Nanobody variants against the ribonuclease P protein component

The nanobody covers a surface of the ribonuclease P protein component made of two helical stretches, neighbouring loops and both ends of the chain. This surface mixes small nonpolar side chains with histidines, arginines and exposed backbone.

Target sequence: MVKLAFPRELRLLTPSHFTFVFQQPQRAGTPQITILGRLNELGHPRIGLTVAKKHVKRAHERNRIKRLTRESFRLHQHALPSMDFVVLVKKGVADLDNRALTEALEKLWRRHCRQAPAS

Starting nanobody: QGQLVESGGGLVQPGGSLRLSCADAGDDDDRLSMAWYRQAPGKERELVARIVEDRYLEYADFVKGRFTISRDNAKSTLYLQMNSLKPEDTAMYYCARIRLTISGEKYWGQGTRVTVSA

This is the structural model for those sequences.
């Protein structure tokens, strides 16, 4: 049985985890969302989110975006390469409704799969 | 929602080889991640190998270079070449597809049996 849980092991937790991705990322984006990715050696993907107050002023919108993004990652985790991902939101992301945000994330996951380095 | 059909299993002596095949009639756009899993009696199903976009390959540690996953997109077929087989490789082998458009749902074949015994 393959689990869809979201334990701490699937999360980027420290500044050094984020710095690791920023040093040599592969990139996919829409006008509203960028996802950076970098291969890890963990055998599973991880995710970190940055939803800056300057781009999303209202707290409930930041929370909605975080929730939907984590859910999308959790549900697709077994299809993704073993990469550390950083999700960066941009202005206009809060204007996306739940379906549009979910569809945008799915397109970005596909792009990262198609960009994954040969192993 | 395509159907996955595994074949190529059988009885083989230790050190022997088998090539497993998985016919997949599914949509190529939804076939970004495919894998082989195995399940020995009384054990949980475990990952053997997976392939993402014909580029990113990942193998379980117990494989140790003995197995090779590949995909022939013209034939819509996923393969697992298994060499240097050991008795502990005895299991039911399953092909799996994970769709990115449907919430982590895995599509399984019915499996093909591999038995490695002296």
């Amino acid at each position: 049985m393959v689990k869809l849980a979201f334990p701490r092991e699937l999360r980027l937790l420290t500044p050094s985890h984020f710095t690791f991705v920023f040093q040599q990322p592969q990139r996919a984006g829409t006008p509203q969302i960028t996802i950076l990715g970098r291969l890890n050696e963990l055998g599973h993907p991880r995710i970190g989110l940055t939803v800056a107050k300057k781009h999303v002023k209202r707290a409930h919108e930041r929370n909605r975006i975080k929730r939907l993004t984590r859910e999308s990652f959790r549900l697709h985790q077994h299809a993704l390469p073993s990469m550390d991902f950083v999700v960066l939101v941009k202005k206009g992301v809060a204007d996306l409704d739940n379906r549009a945000l979910t569809e945008a994330l799915e397109k970005l996951w596909r792009r990262h799969c198609r960009q994954a380095p040969a192993s | 929602q395509g159907q996955l059909v595994e074949s190529g299993g059988g009885l083989v002596q230790p050190g022997g080889s088998l090539r497993l095949s998985c016919a997949d009639a599914g949509d190529d756009d939804d076939r970004l991640s495919m894998a082989w899993y195995r399940q020995a009696p009384g054990k949980e199903r475990e990952l053997v190998a997976r392939i993402v976009e014909d580029r990113y390959l990942e193998y379980a540690d117990f494989v140790k270079g003995r197995f090779t996953i590949s995909r022939d997109n013209a034939k819509s077929t996923l393969y697992l070449q298994m060499n240097s087989l050991k008795p502990e490789d005895t299991a039911m082998y399953y092909c799996a597809r994970i769709r990115l458009t449907i919430s982590g749902e895995k599509y399984w074949g019915q499996g093909t049996r591999v038995t490695v015994s002296a």

Every structure and outcome here comes from computational prediction and scoring of the interface, with nothing measured. Residues are numbered sequentially along each chain, without an antibody numbering scheme. Each trial is compared with the current lead, which at first is the starting nanobody.

1. What does R50Y do in CDR2? It scores far below the current lead. The binder's Arg50 hydrogen-bonds to the backbone of target His78 and Leu80, whereas the tyrosine variant cannot be placed reliably. Arginine's long reach and hydrogen-bond donors probably suit this exposed backbone in a way a rigid ring cannot copy.

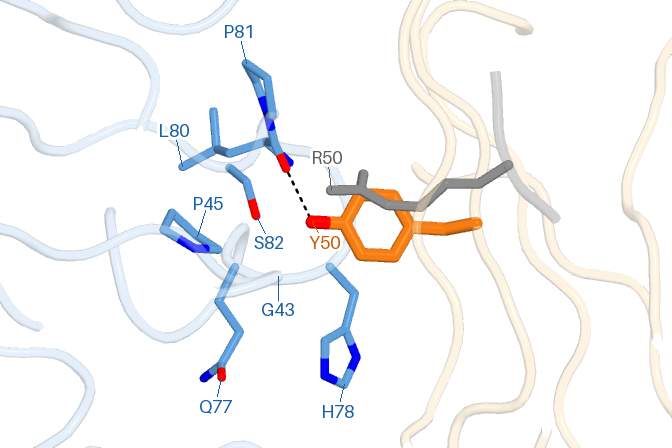
R50Y is shown with the old side chain gray, the new one orange and target residues, including His78 and Leu80, blue. Only one of the repeated predictions is pictured each time, with dashes for its possible hydrogen bonds; the description keeps to bonds found in a majority of the models.

2. How does L100S fare in CDR3? The calculation strongly disfavors it. The binder's Leu100 rests against target His76, Ala79 and Arg110, bridging both helices. With serine, no dependable binding arrangement emerges, likely because a small polar group leaves that space unfilled.

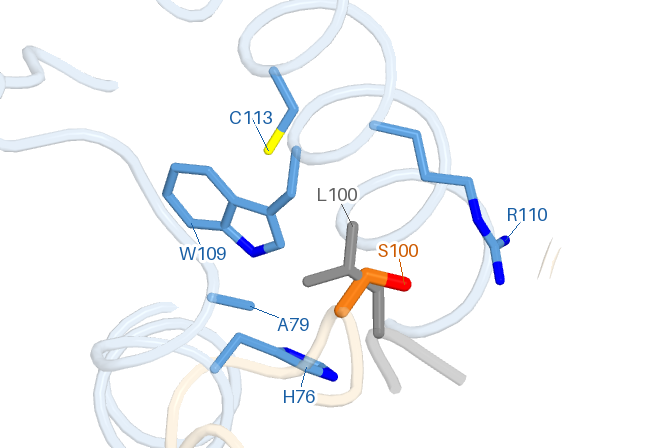
L100S is overlaid on the earlier pose, with target His76, Ala79, Trp109 and Arg110.

3. What happens next door with T101F? The variant is expected to be a weaker binder. Its parent's Thr101 only grazes target His76, Glu106 and Arg110, and with phenylalanine the placement of the nanobody becomes uncertain. A bulky nonpolar ring may sit poorly beside these polar residues.

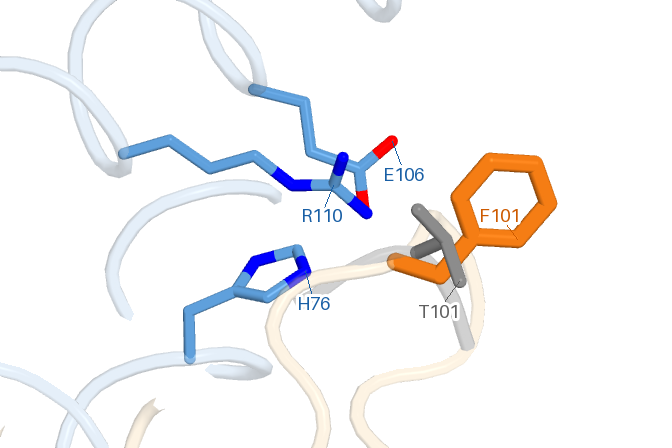
T101F appears beside target His76, Glu106 and Arg110.

4. What follows from L57Q in CDR2? The modelled interface improves, and this variant becomes the current lead. The binder's Leu57 hydrogen-bonds to target Ser119 through its backbone, and Gln57 keeps that bond while adding one from its side chain. Nearby, binder Val52 gains contact with target Pro81, and binder Glu53 loses contact with target Cys113. The benefit may come from removing a nonpolar side chain at a polar edge, so the new bond need not be the cause.

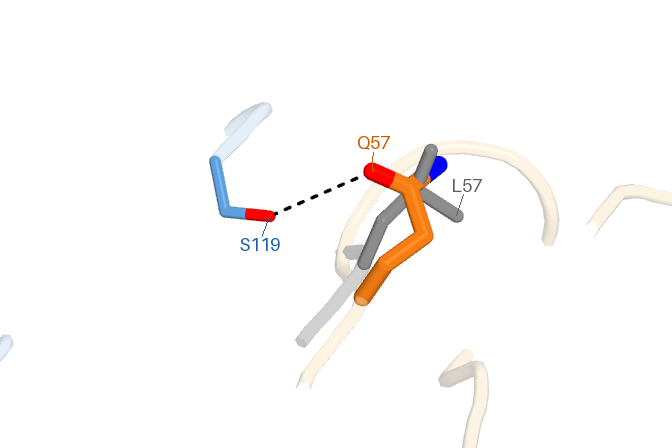
L57Q is shown with target Ser119.

5. Does V52L make a difference in CDR2? It scores below the current lead. Valine and leucine both lie against target Pro81 and Cys113, so the contacts do not explain the result. The shorter, branched valine may simply fit better.

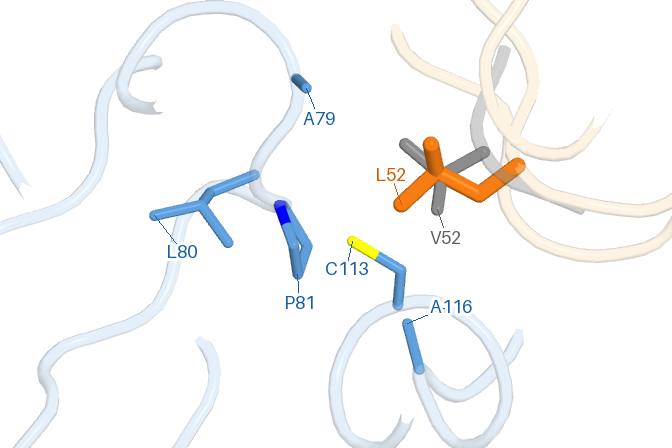
V52L sits among target Ala79, Pro81, Cys113 and Ala116.

6. How does the interface respond to R55Y in CDR2? In the model, it deteriorates. The binder's Arg55 hydrogen-bonds to the backbone of target Arg114 and Ala116, touches Ala118 and pairs backbone to backbone with Ser119. Tyr55 instead bonds to the backbone of target His112, Cys113 and Gln115, with packing that extends to Pro117. Binder Tyr56 and Gln57 also lose contacts with target Ser119, and Tyr56 trades its bond to target Ser82 for packing. The new contacts apparently fail to make up for those lost at the tail's end.

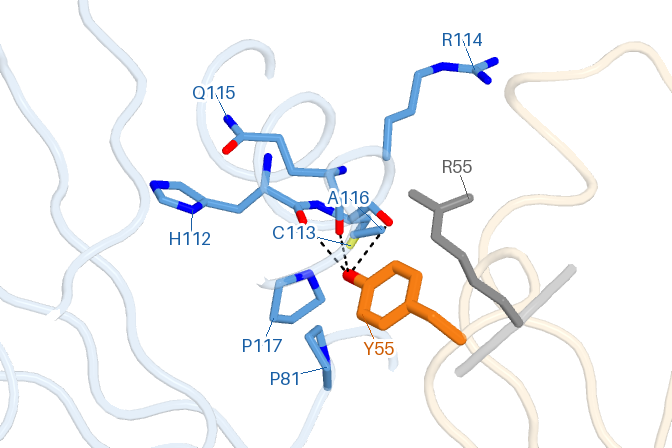
R55Y is drawn with target Pro81 and the stretch from His112 to Pro117.

7. What about R50Q? This change is heavily disfavored by the calculation. The complex is no longer predicted with confidence, so nothing can be said to replace the bonds from binder Arg50 to target His78 and Leu80. Glutamine can donate hydrogen bonds, but it is shorter and neutral. Together with the tyrosine result, this suggests that arginine's reach or charge matters.

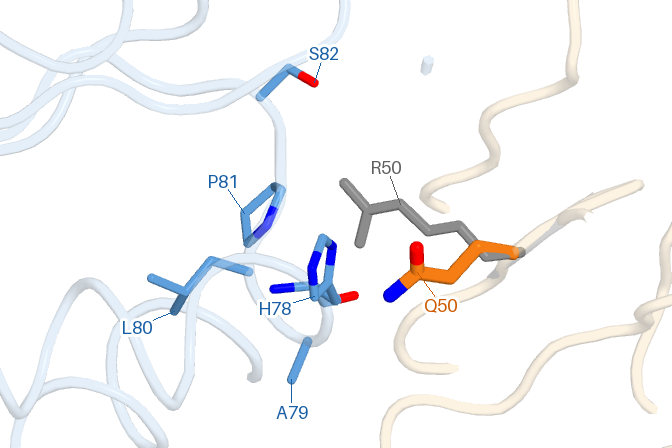
R50Q is overlaid on the earlier pose, with target His78 through Ser82.

8. What comes of reversing a charge with R55E? A much weaker binder is expected. Binder Arg55 runs along the target's tail from Arg114 to Ser119, while the glutamate variant has no trustworthy placement. A carboxylate cannot donate hydrogen bonds to backbone carbonyls and may be repelled by them.

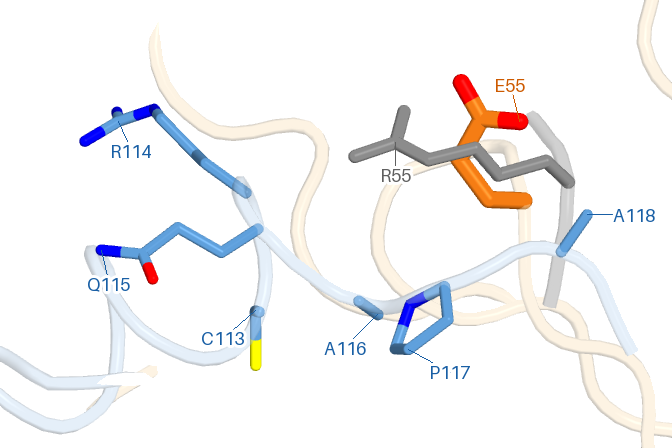
R55E is overlaid on the earlier pose, with target Cys113 through Ala118.

9. Does Q57G alter the ranking? It scores about level with the current lead, which keeps Gln57. Glycine gives up the side-chain bond to target Ser119 but retains the backbone one. Elsewhere, the backbone of binder Leu100 switches its bond from target Arg110 to His76, and binder Leu32 loses contact with target Arg114. The tie suggests that the earlier gain owes more to removing leucine than to adding glutamine's amide.

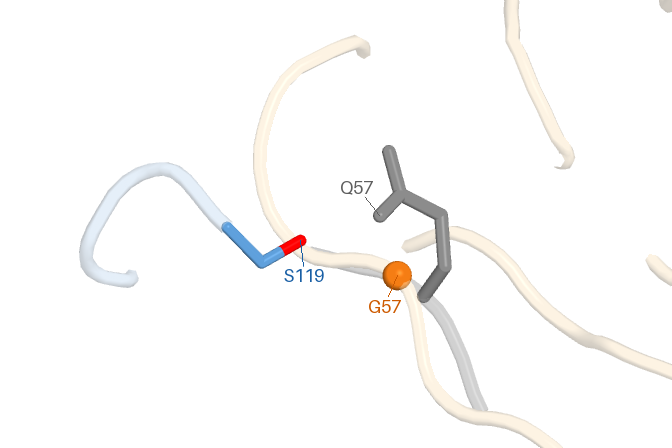
Q57G is shown with target Ser119.

10. Where does I98M in CDR3 land? It is favored by the calculation and is carried forward. The binder's Ile98 lies against target His78 and Ala79, while Met98 here contacts only Ala79. That alone does not account for the gain, though a flexible, unbranched side chain might settle more easily against the helix.

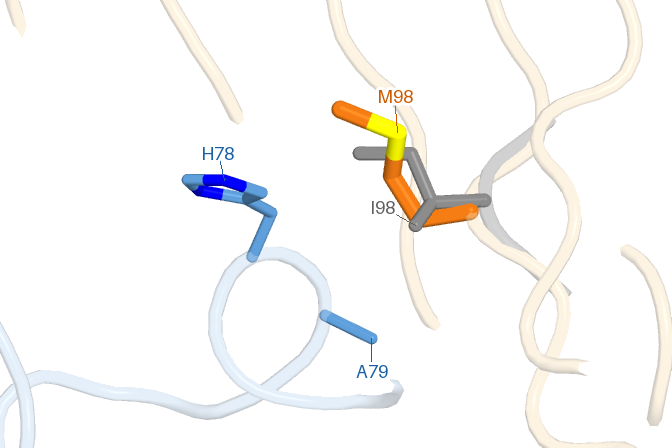
I98M appears beside target His78 and Ala79.

11. What is the effect of I102G in CDR3? The variant scores above the current lead and takes its place. The binder's Ile102 touches the target's Thr102 and makes a backbone hydrogen bond to target Glu106. Gly102 loses that packing, but its backbone bonds to both Glu106 and His76 of the target. Target His78 also gains packing from binder Met98 and a hydrogen bond from binder Lys106. Glycine's small size and backbone freedom probably let the loop seat more closely.

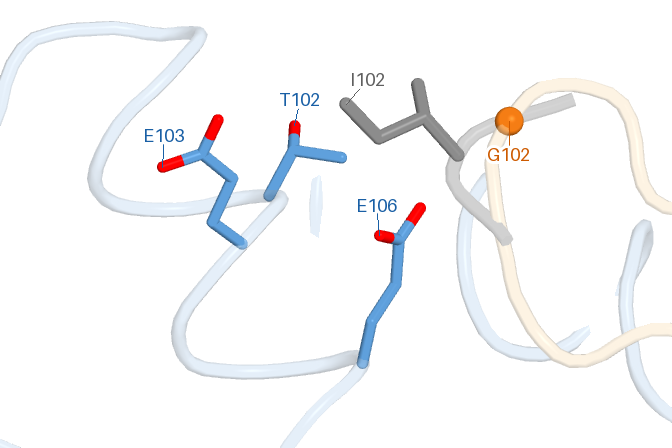
I102G is drawn with target Thr102, Glu103 and Glu106.

12. How does K106L compare in CDR3? The modelled interface is about as good as before, and Lys106 stays. Leucine preserves the contact with target Val2 but cannot make lysine's hydrogen bond to target His78. That bond therefore seems to contribute little on balance.

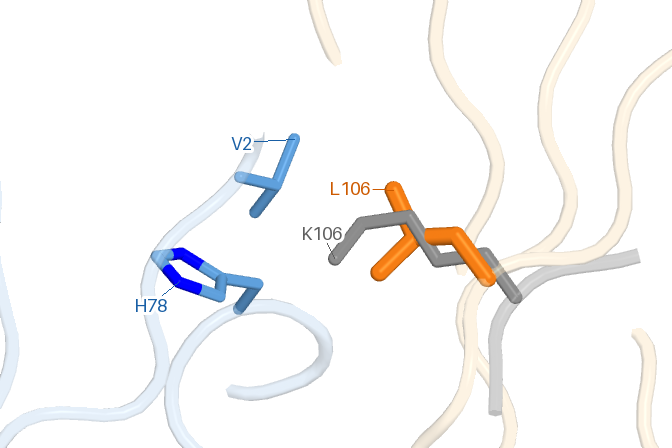
K106L is shown with target Val2 and His78.

13. What does S33D bring to CDR1? It scores far below the current lead. The binder's Ser33 sits against target Ala79 and hydrogen-bonds to its backbone, whereas aspartate leaves the predicted complex unsettled. A larger, charged group is probably hard to accommodate so close to the backbone.

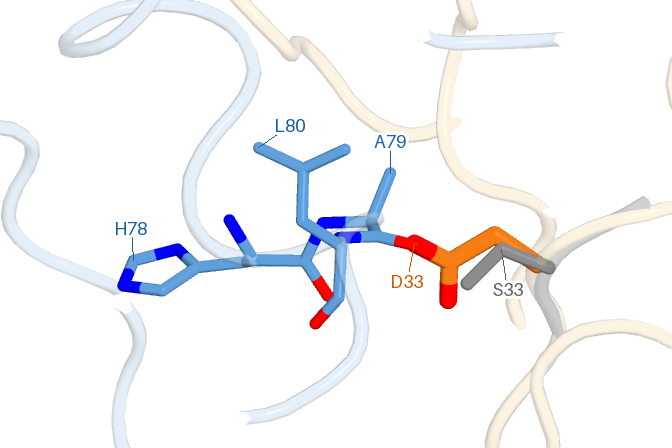
S33D is overlaid on the earlier pose, with target His78, Ala79 and Leu80.

14. How does L100Q turn out? The modelled interface deteriorates sharply. In the current lead, binder Leu100 nestles among target His76, Ala79, Trp109, Arg110 and Cys113. The variant docks differently, with Gln100 touching target Arg27 and hydrogen-bonding to its backbone and to target Gln115. Since serine also fares badly, this pocket appears to need nonpolar bulk.

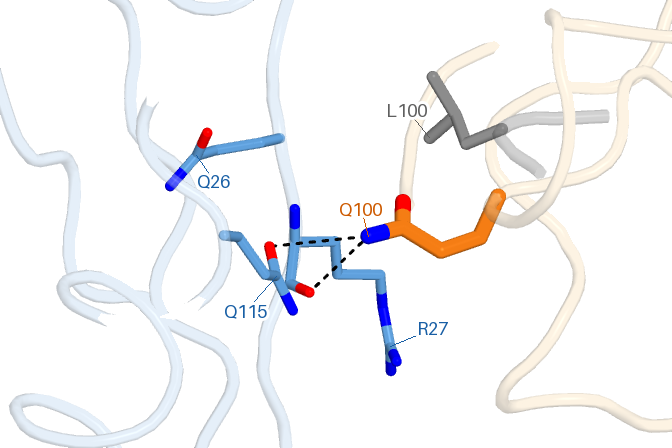
L100Q is shown with target Gln26, Arg27 and Gln115, with the earlier binder overlaid on the variant's pose.

15. And S33P? This variant is expected to be a far weaker binder. The prediction offers no reliable arrangement to compare with binder Ser33's contact at target Ala79. Proline lacks the hydroxyl and restricts the backbone. Like aspartate, it cannot donate serine's hydrogen bond, which may be their shared problem.

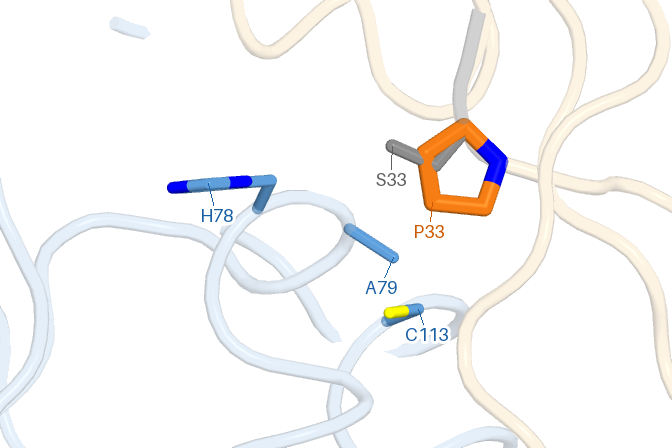
S33P is overlaid on the earlier pose, with target His78, Ala79 and Cys113.

16. What does E58Y do in CDR2? The calculation disfavors it by a wide margin. The binder's Glu58 hydrogen-bonds to target Ser82, while Tyr58 leans on target Gly43 instead. Binder Arg50 exchanges its bond to the backbone of target Leu80 for one to Gly43. Binder Arg55 loses its bond to target Ala116 and its contact with Ala118, packing against Arg114 and Pro117. The cost plausibly includes disturbing both arginines.

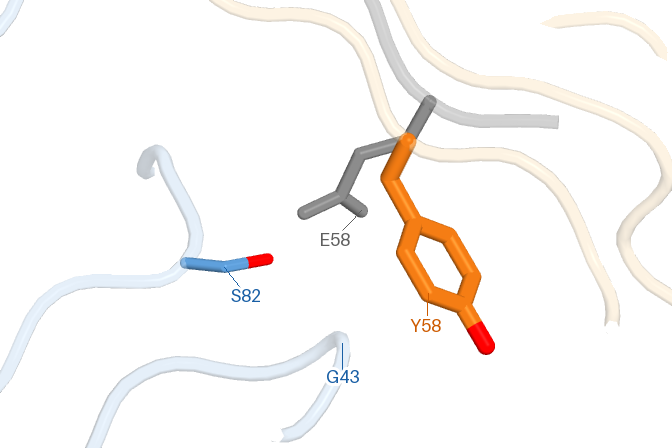
E58Y appears beside target Gly43 and Ser82.

The best design overall carries L57Q/I98M/I102G. It scores far above the starting nanobody, and its interface is predicted with confidence.

Final sequence: QGQLVESGGGLVQPGGSLRLSCADAGDDDDRLSMAWYRQAPGKERELVARIVEDRYQEYADFVKGRFTISRDNAKSTLYLQMNSLKPEDTAMYYCARMRLTGSGEKYWGQGTRVTVSA

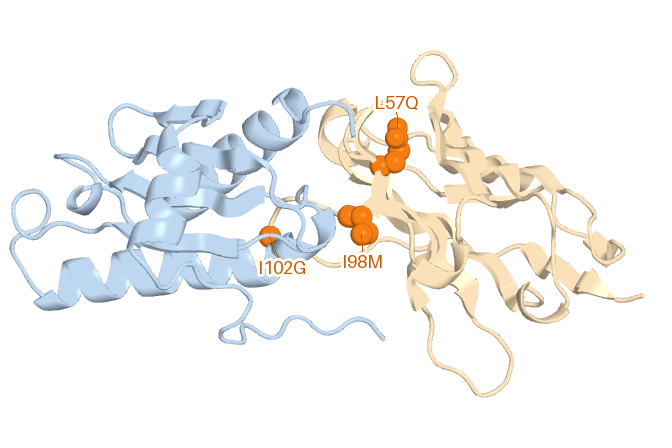
The whole final complex is shown with the target pale blue, the binder pale orange and the changes L57Q/I98M/I102G as orange spheres.

Against this target, the predictions favor a binder that hydrogen-bonds to exposed backbone and fills the pocket between the helices. On the binder, that means long, positively charged donors at Arg50 and Arg55, a small hydroxyl side chain at Ser33 and nonpolar bulk at Leu100. They also favor keeping Glu58 as a partner for target Ser82, and compact Val52 against target Pro81 and Cys113.

Around this core, the calculation prefers flexible Met98 and minimal Gly102 in the binder's CDR3. Binder position 57 does as well with glycine as with glutamine, which scores above leucine, and position 106 accepts lysine or leucine. The predictions argue against polar replacements for Leu100, aspartate or proline at 33, glutamine at 50, glutamate at 55, leucine at 52, and the aromatic rings tried at 50, 55, 58 and 101.